The target is an N-acetyltransferase domain-containing protein from Actinomycetota.

Target sequence: MRGFIHLANCDSMIGTDGGIMLKGELVYLVPLDIANAETARAWINDPEVNQWLLSGQNPVSREGERAFYLADETDRAAGSAYRFEIHVAEDDRYIGNCGIEQVDRTHRHAEIGICIGSLPDQNRGFGRDTLVTLLRFGFDTLGLHRIAILANAENERAVHLYGSVGFTEVGREREVVFMRGKFRDHVVLDMLDREFRARYGE

Starting nanobody, numbered sequentially along the chain: QVQLQESGGGLVQPGGSLRLSCIASGRGLSRYDLGWFRQVPGKERTFVSGISSRGDAPYYVNSVKGRFTISRDRAKNTVYLQMNSLKPEDTAVYYCAAISWLMRSFYWGQGTQVTVSS

Predicted starting complex, target first:
Amino acid sequence: MRGFIHLANCDSMIGTDGGIMLKGELVYLVPLDIANAETARAWINDPEVNQWLLSGQNPVSREGERAFYLADETDRAAGSAYRFEIHVAEDDRYIGNCGIEQVDRTHRHAEIGICIGSLPDQNRGFGRDTLVTLLRFGFDTLGLHRIAILANAENERAVHLYGSVGFTEVGREREVVFMRGKFRDHVVLDMLDREFRARYGE
Amino acid sequence: QVQLQESGGGLVQPGGSLRLSCIASGRGLSRYDLGWFRQVPGKERTFVSGISSRGDAPYYVNSVKGRFTISRDRAKNTVYLQMNSLKPEDTAVYYCAAISWLMRSFYWGQGTQVTVSS
């Protein structure tokens, strides 16, 4: 199981109906589709969404957004990142992006991120289900030992969500980004494979 | 913080070559892809080439494939862009970037001017 997609070096892993899919309870995750690039770009450039992005508010051009898809193809082939579209299981709506990045095969760790770009779909349990689904992929399929996530320290909703999923705060990057006239902190949280299995395993 | 310093820009004739360098420093630098963007006055900054944070796999926009080569020296924390067969349309300010793609997080250098003219 654990080497199924990555250790077997198999890009043809079929999760369900003829495609690679990570299935949660409320959402499903599928590889990025460049046909959705303009929808994703609109989210990233929306001030209501990008106010919480880790590096601050940087407008993204069409070419900049398409570059994300080039990077994803390359990183996935190298096994260094796995990025997904978040779709609502009930009606197939595309609501955000997520992924596992910085995959280190030797030390078995990575970082995850999530962005629910569709504002009406926030606070409906989709973020939690996405994170648990990603964690299961990272721990069970990729065989990772530690998975980390970062948040703007002022994003209290995200920090609370990560804690409720089972992440543990392990530190702060003090004054790491300049946004809206102030230097801001990032909170660093992580989870170990044994903690994931204790909480969500059998 | 991540800090980036570009060098190597200049004036060159069409068909010529330049090598850009970017020295990167800062905590957590290994988290980021490194890459190059370029900007013509009055237009938005556009992606040129990147190199993955792990495995050093390069990627390019179509307009530069086969002409530009990106590489990284991890011991020196330096990324290079070898630009061959330069064309007038390659004229721009070139910016080095540290990139976290999922969250569209970028750190930028100050830029270096490349001018290709006869």

All structures and binding effects here are computed predictions, not measurements.

What happens with S to Y at position 52, where the binder's CDR2 serine grazes target D75? The design ranks far lower than the starting baseline. It has no reliable modelled placement, perhaps because the ring needs more room than this spot offers.

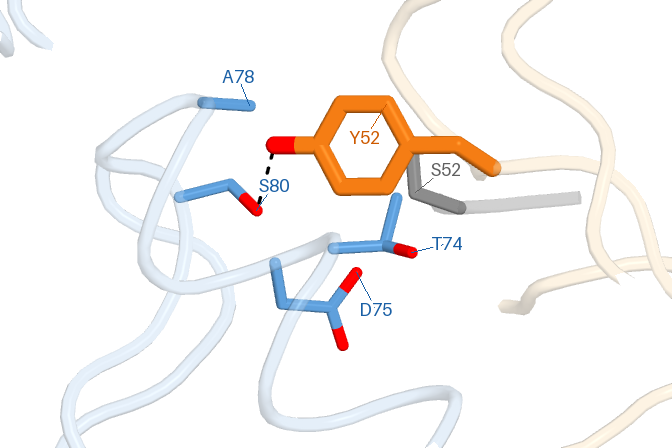
S to Y at position 52 near target T74, D75 and S80, with the old side chain gray, the new one orange and target residues blue. Dashes in these pictures mark polar contacts in a single prediction; the text goes by what most predictions agree on, which may be fewer bonds.

How does P to Y at position 58 fare, replacing a CDR2 proline that brushes target T74? Predicted affinity falls sharply, and the binding arrangement becomes uncertain. Proline's rigidity may help shape the loop.

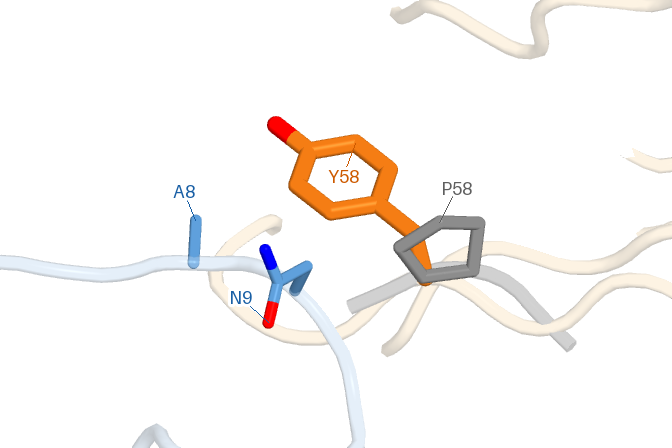
P to Y at position 58, with target A8 and N9.

What about S to N at position 53, whose CDR2 serine hydrogen-bonds to target Q102? The mutation is predicted to be harmless, and the baseline stays. Asparagine only skims Q102, but binder S52 gains a hydrogen bond to target D75, which may compensate.

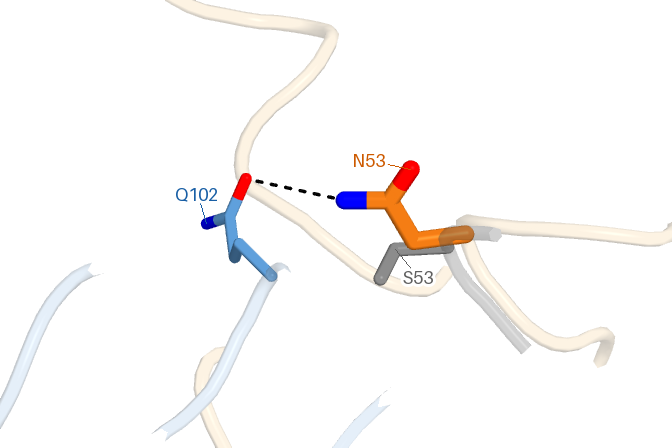
S to N at position 53, with target Q102.

In CDR3, binder F106 lightly touches target S55, N58 and V60. What does F to T at position 106 do? It is predicted to be harmful. Threonine makes no lasting contact, and binder L102 and R104 lose some packing, so the ring may support its loop.

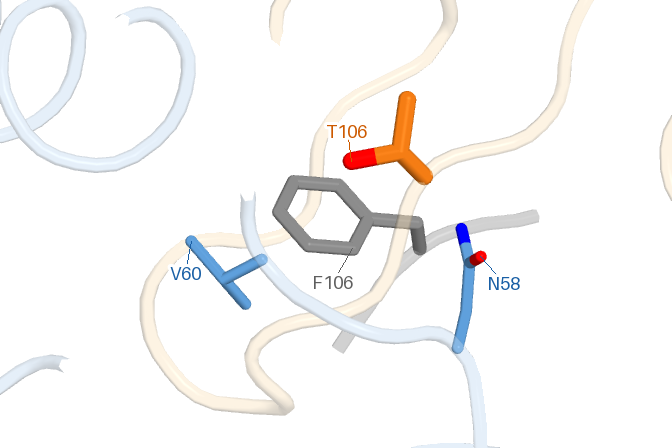
F to T at position 106, with target N58 and V60.

What if S to T at position 30, R to L at 104 and Y to M at 107 come together? Binder S30 and Y107 graze target Q102 and V176 respectively, while R104 lies against target I44, V60 and F68 and forms a salt bridge with E65. This design ranks lower. T30 behaves like serine, M107 loses touch, and L104 keeps I44 and F68 without the salt bridge. The lost charge is a plausible but unisolated cause.

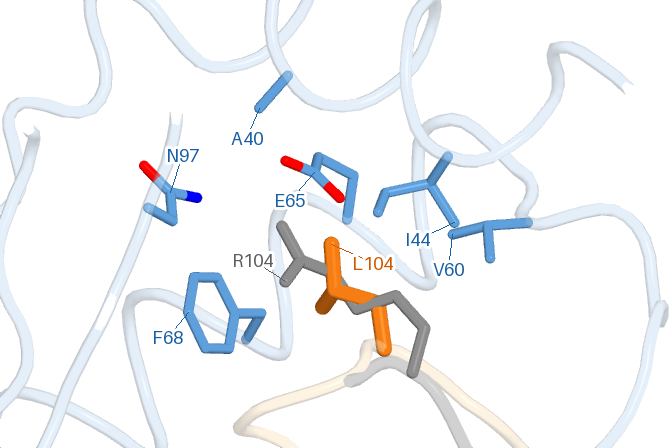
R to L at position 104, with target I44, V60, E65 and F68.

Binder L102 in CDR3 rests against target N97, C98, G99, E101 and G113, with a backbone hydrogen bond to E101. How does L to F at position 102 compare? Predicted affinity holds about steady, leaving the baseline in place. The ring retains C98, E101 and G113, and may offset the lost contacts with its broad surface.

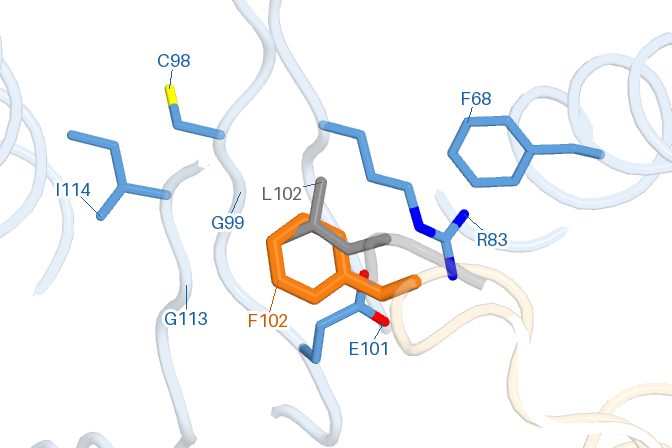
L to F at position 102, with target C98, E101 and G113.

And L to W at position 102, replacing the same leucine? This ranks higher and becomes the baseline. Tryptophan covers target N97, C98, E101 and G113 and reaches I114, while binder M103 gains contact with target L54. The larger ring probably covers these strands more fully.

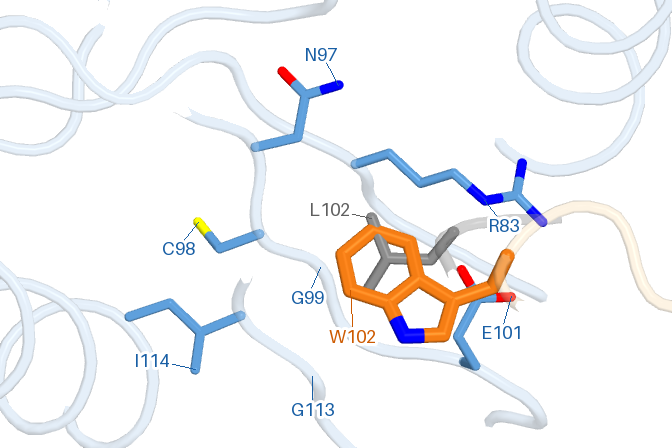
L to W at position 102, with target N97, C98, E101, G113 and I114.

What comes of R to G at position 54, W to F at 101 and W to L at 102? Binder R54 in CDR2 contacts target S80, Q102 and V103 and pairs with D104. Binder W101 meets the target helix at A67, F68 and A71, and W102 covers the strands. Predicted affinity falls. The nanobody repositions, with G54 just brushing target S80, F101 meeting F68, A71 and R83, and L102 meeting G99, E101 and G113. Shrinking all these side chains together may cost too much packing.

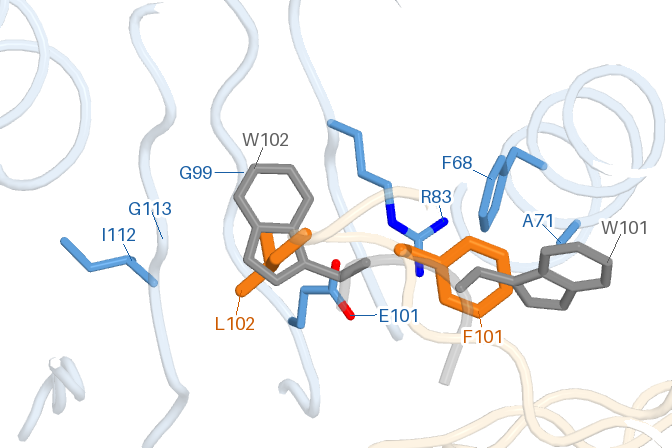
W to F at position 101 and W to L at 102, with target F68, R83, E101 and G113.

Binder M103 in CDR3 touches target L54, and its backbone hydrogen-bonds to S55. What follows from M to W at position 103? The mutation is predicted to be helpful and joins the baseline. Tryptophan spans target L53 and L54 and bonds backbone to backbone with S55. A broad nonpolar face likely suits these leucines.

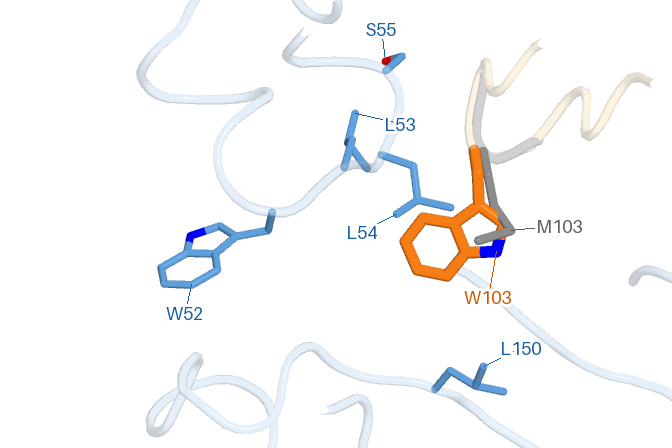
M to W at position 103, with target L53, L54 and S55.

How do R to E at position 54, W to Y at 103 and R to E at 104 fare together? The binder's arginines pair with target D104 and E65 respectively, and W103 covers target L53 and L54. The design ranks far lower, with no dependable modelled placement. Glutamates facing acidic partners could be repelled, though no single mutation can be blamed.

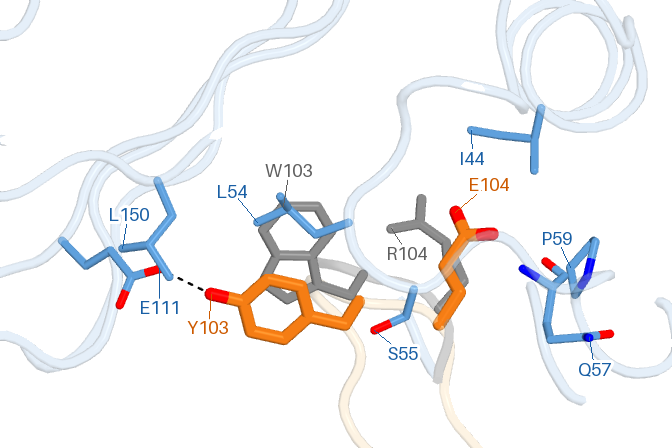
W to Y at position 103 and R to E at 104, with target I44, L54 and S55.

What about G to L at position 28, I to Y at 99 and W to L at 102? Binder G28 in CDR1 and I99 in CDR3 make no stable contact, while W102 lies across the target's strands. Predicted affinity rises, and all three enter the baseline. The nanobody settles differently: L28 skims target E173 and V176, Y99 meets A67 and F68, and L102 meets E101, E111, I112 and G113. Framework F37 also reaches target E63 and G64. The added helix packing may explain why leucine now suffices at 102.

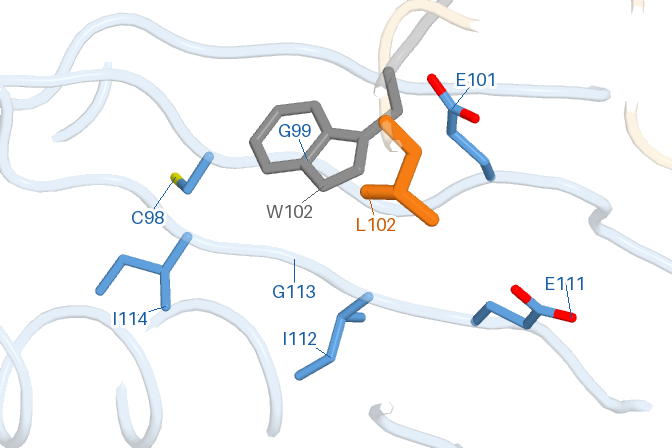
W to L at position 102, with target E101, E111, I112 and G113.

In this arrangement, binder R54 touches target S80 and Q102, W101 nestles among target L32, F68, R83 and N97 to G99, and R104 lies against target I44 and L53. What do R to G at position 54, W to Y at 101 and R to L at 104 bring? Together they are predicted to be harmful. G54 keeps little contact, Y101 hydrogen-bonds to the backbone of target F68, and L104 moves to target A40 and N97. The nanobody shifts and its framework loses packing against target E63, which may outweigh the gains.

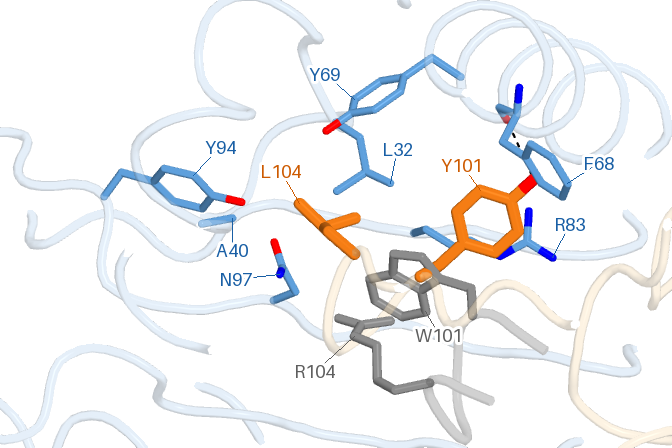
W to Y at position 101 and R to L at 104, with target L32, A40, F68, R83 and N97.

What happens with S to V at position 53, S to R at 100 and R to H at 104? Binder S53 bonds to target Q102, S100 grazes target F68, and R104 meets target I44 and L53. Predicted affinity falls steeply. H104 keeps its partners and R100 forms salt bridges with target E101 and E111, but V53 loses the hydrogen bond, as do binder R27 and F47 with target R174 and E63. The new charge pairs may come at the expense of overall fit.

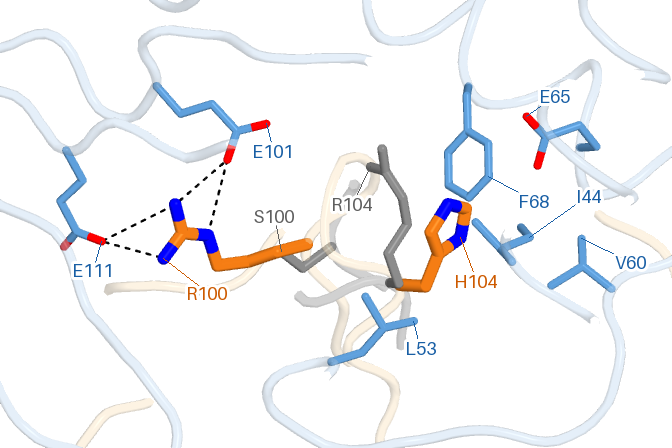
S to R at position 100 and R to H at 104, with target I44, L53, E101 and E111.

How about Y to H at position 32, W to F at 101 and W to F at 103? Binder Y32 in CDR1 has no regular partner, W101 sits by target F68 and R83, and W103 contacts target L54, S55, L150 and H186. This design ranks higher and is the new baseline. H32 stays unengaged, F101 keeps target L32, F68, R83 and N97, and F103 keeps L54, H186 and the backbone bond to S55. Binder L28 now presses against target V176. Smaller rings may fit this arrangement better, but the contacts do not single out a cause.

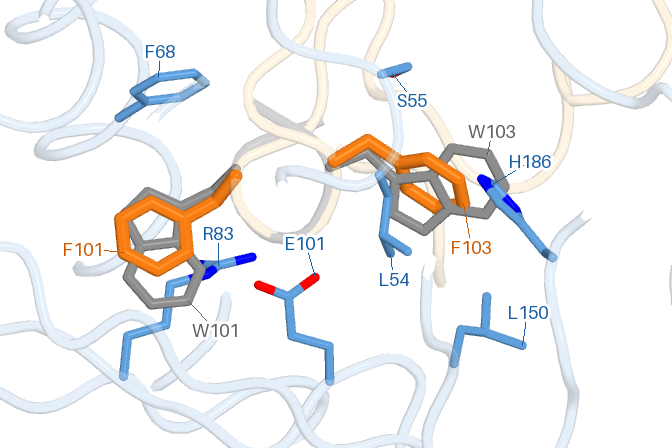
W to F at positions 101 and 103, with target L54, S55, F68, R83 and H186.

Binder R54 now touches target S80 and Q102 and forms a salt bridge with D104. What does R to I at position 54 do? It is predicted to be harmless, and the baseline keeps arginine. Isoleucine retains only Q102, suggesting that the salt bridge is dispensable here.

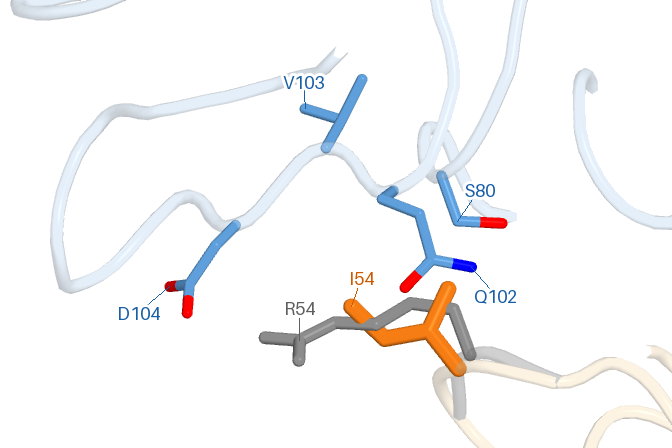
R to I at position 54, with target S80, Q102 and D104.

And F to V at position 101, where the binder's ring meets target L32, F68, R83 and N97? Predicted affinity is essentially unchanged, so phenylalanine stays. Valine contacts target F68, A71 and R83, and a smaller nonpolar group seems sufficient.

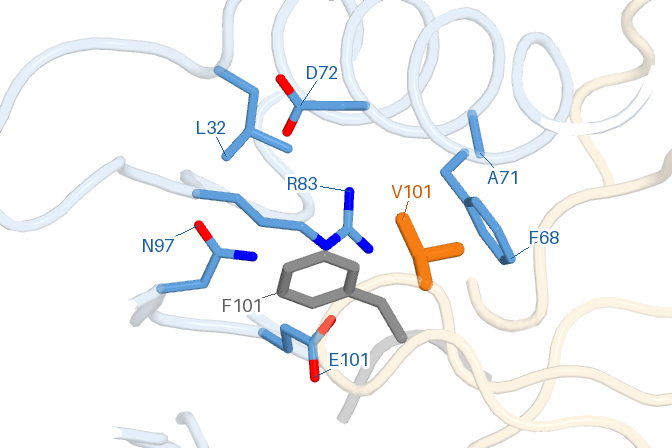
F to V at position 101, with target F68, A71 and R83.

The best design ranks far higher than the start and has a confidently predicted interface. It carries G to L at position 28, Y to H at 32, I to Y at 99, W to F at 101 and M to F at 103.

Its sequence is: QVQLQESGGGLVQPGGSLRLSCIASGRLLSRHDLGWFRQVPGKERTFVSGISSRGDAPYYVNSVKGRFTISRDRAKNTVYLQMNSLKPEDTAVYYCAAYSFLFRSFYWGQGTQVTVSS

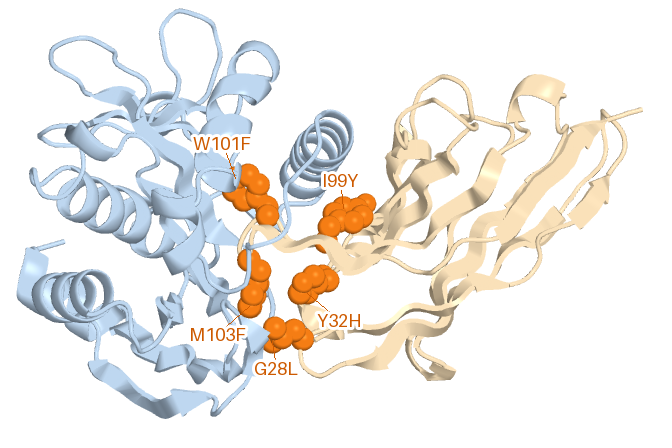
The whole final complex, with the target pale blue, the binder pale orange and side chains that differ from the start as orange spheres.

For this target, the predictions favor a largely nonpolar CDR3. Binder Y99, F101 and F106 gather around target F68, though valine also serves at 101. An aromatic at binder 103 suits target L54, with a backbone bond to S55. Binder 102 needs a hydrophobic side chain against target E101 and G113, with the preferred size apparently depending on its neighbors. Framework F37, T46 and F47 and CDR2 Y59 line the target helix, while CDR1 R27 and L28 meet target V176 and R31 pairs with E111.

Arginine at binder 104 looks worth keeping, since every design replacing it ranks lower, though always alongside other mutations. Binder 53 tolerates serine or asparagine, and 54 arginine or isoleucine. The predictions argue against tyrosine at 52 or 58 and threonine at 106 and, less certainly, against glycine at 54, arginine at 100 and glutamates facing the target's acidic residues.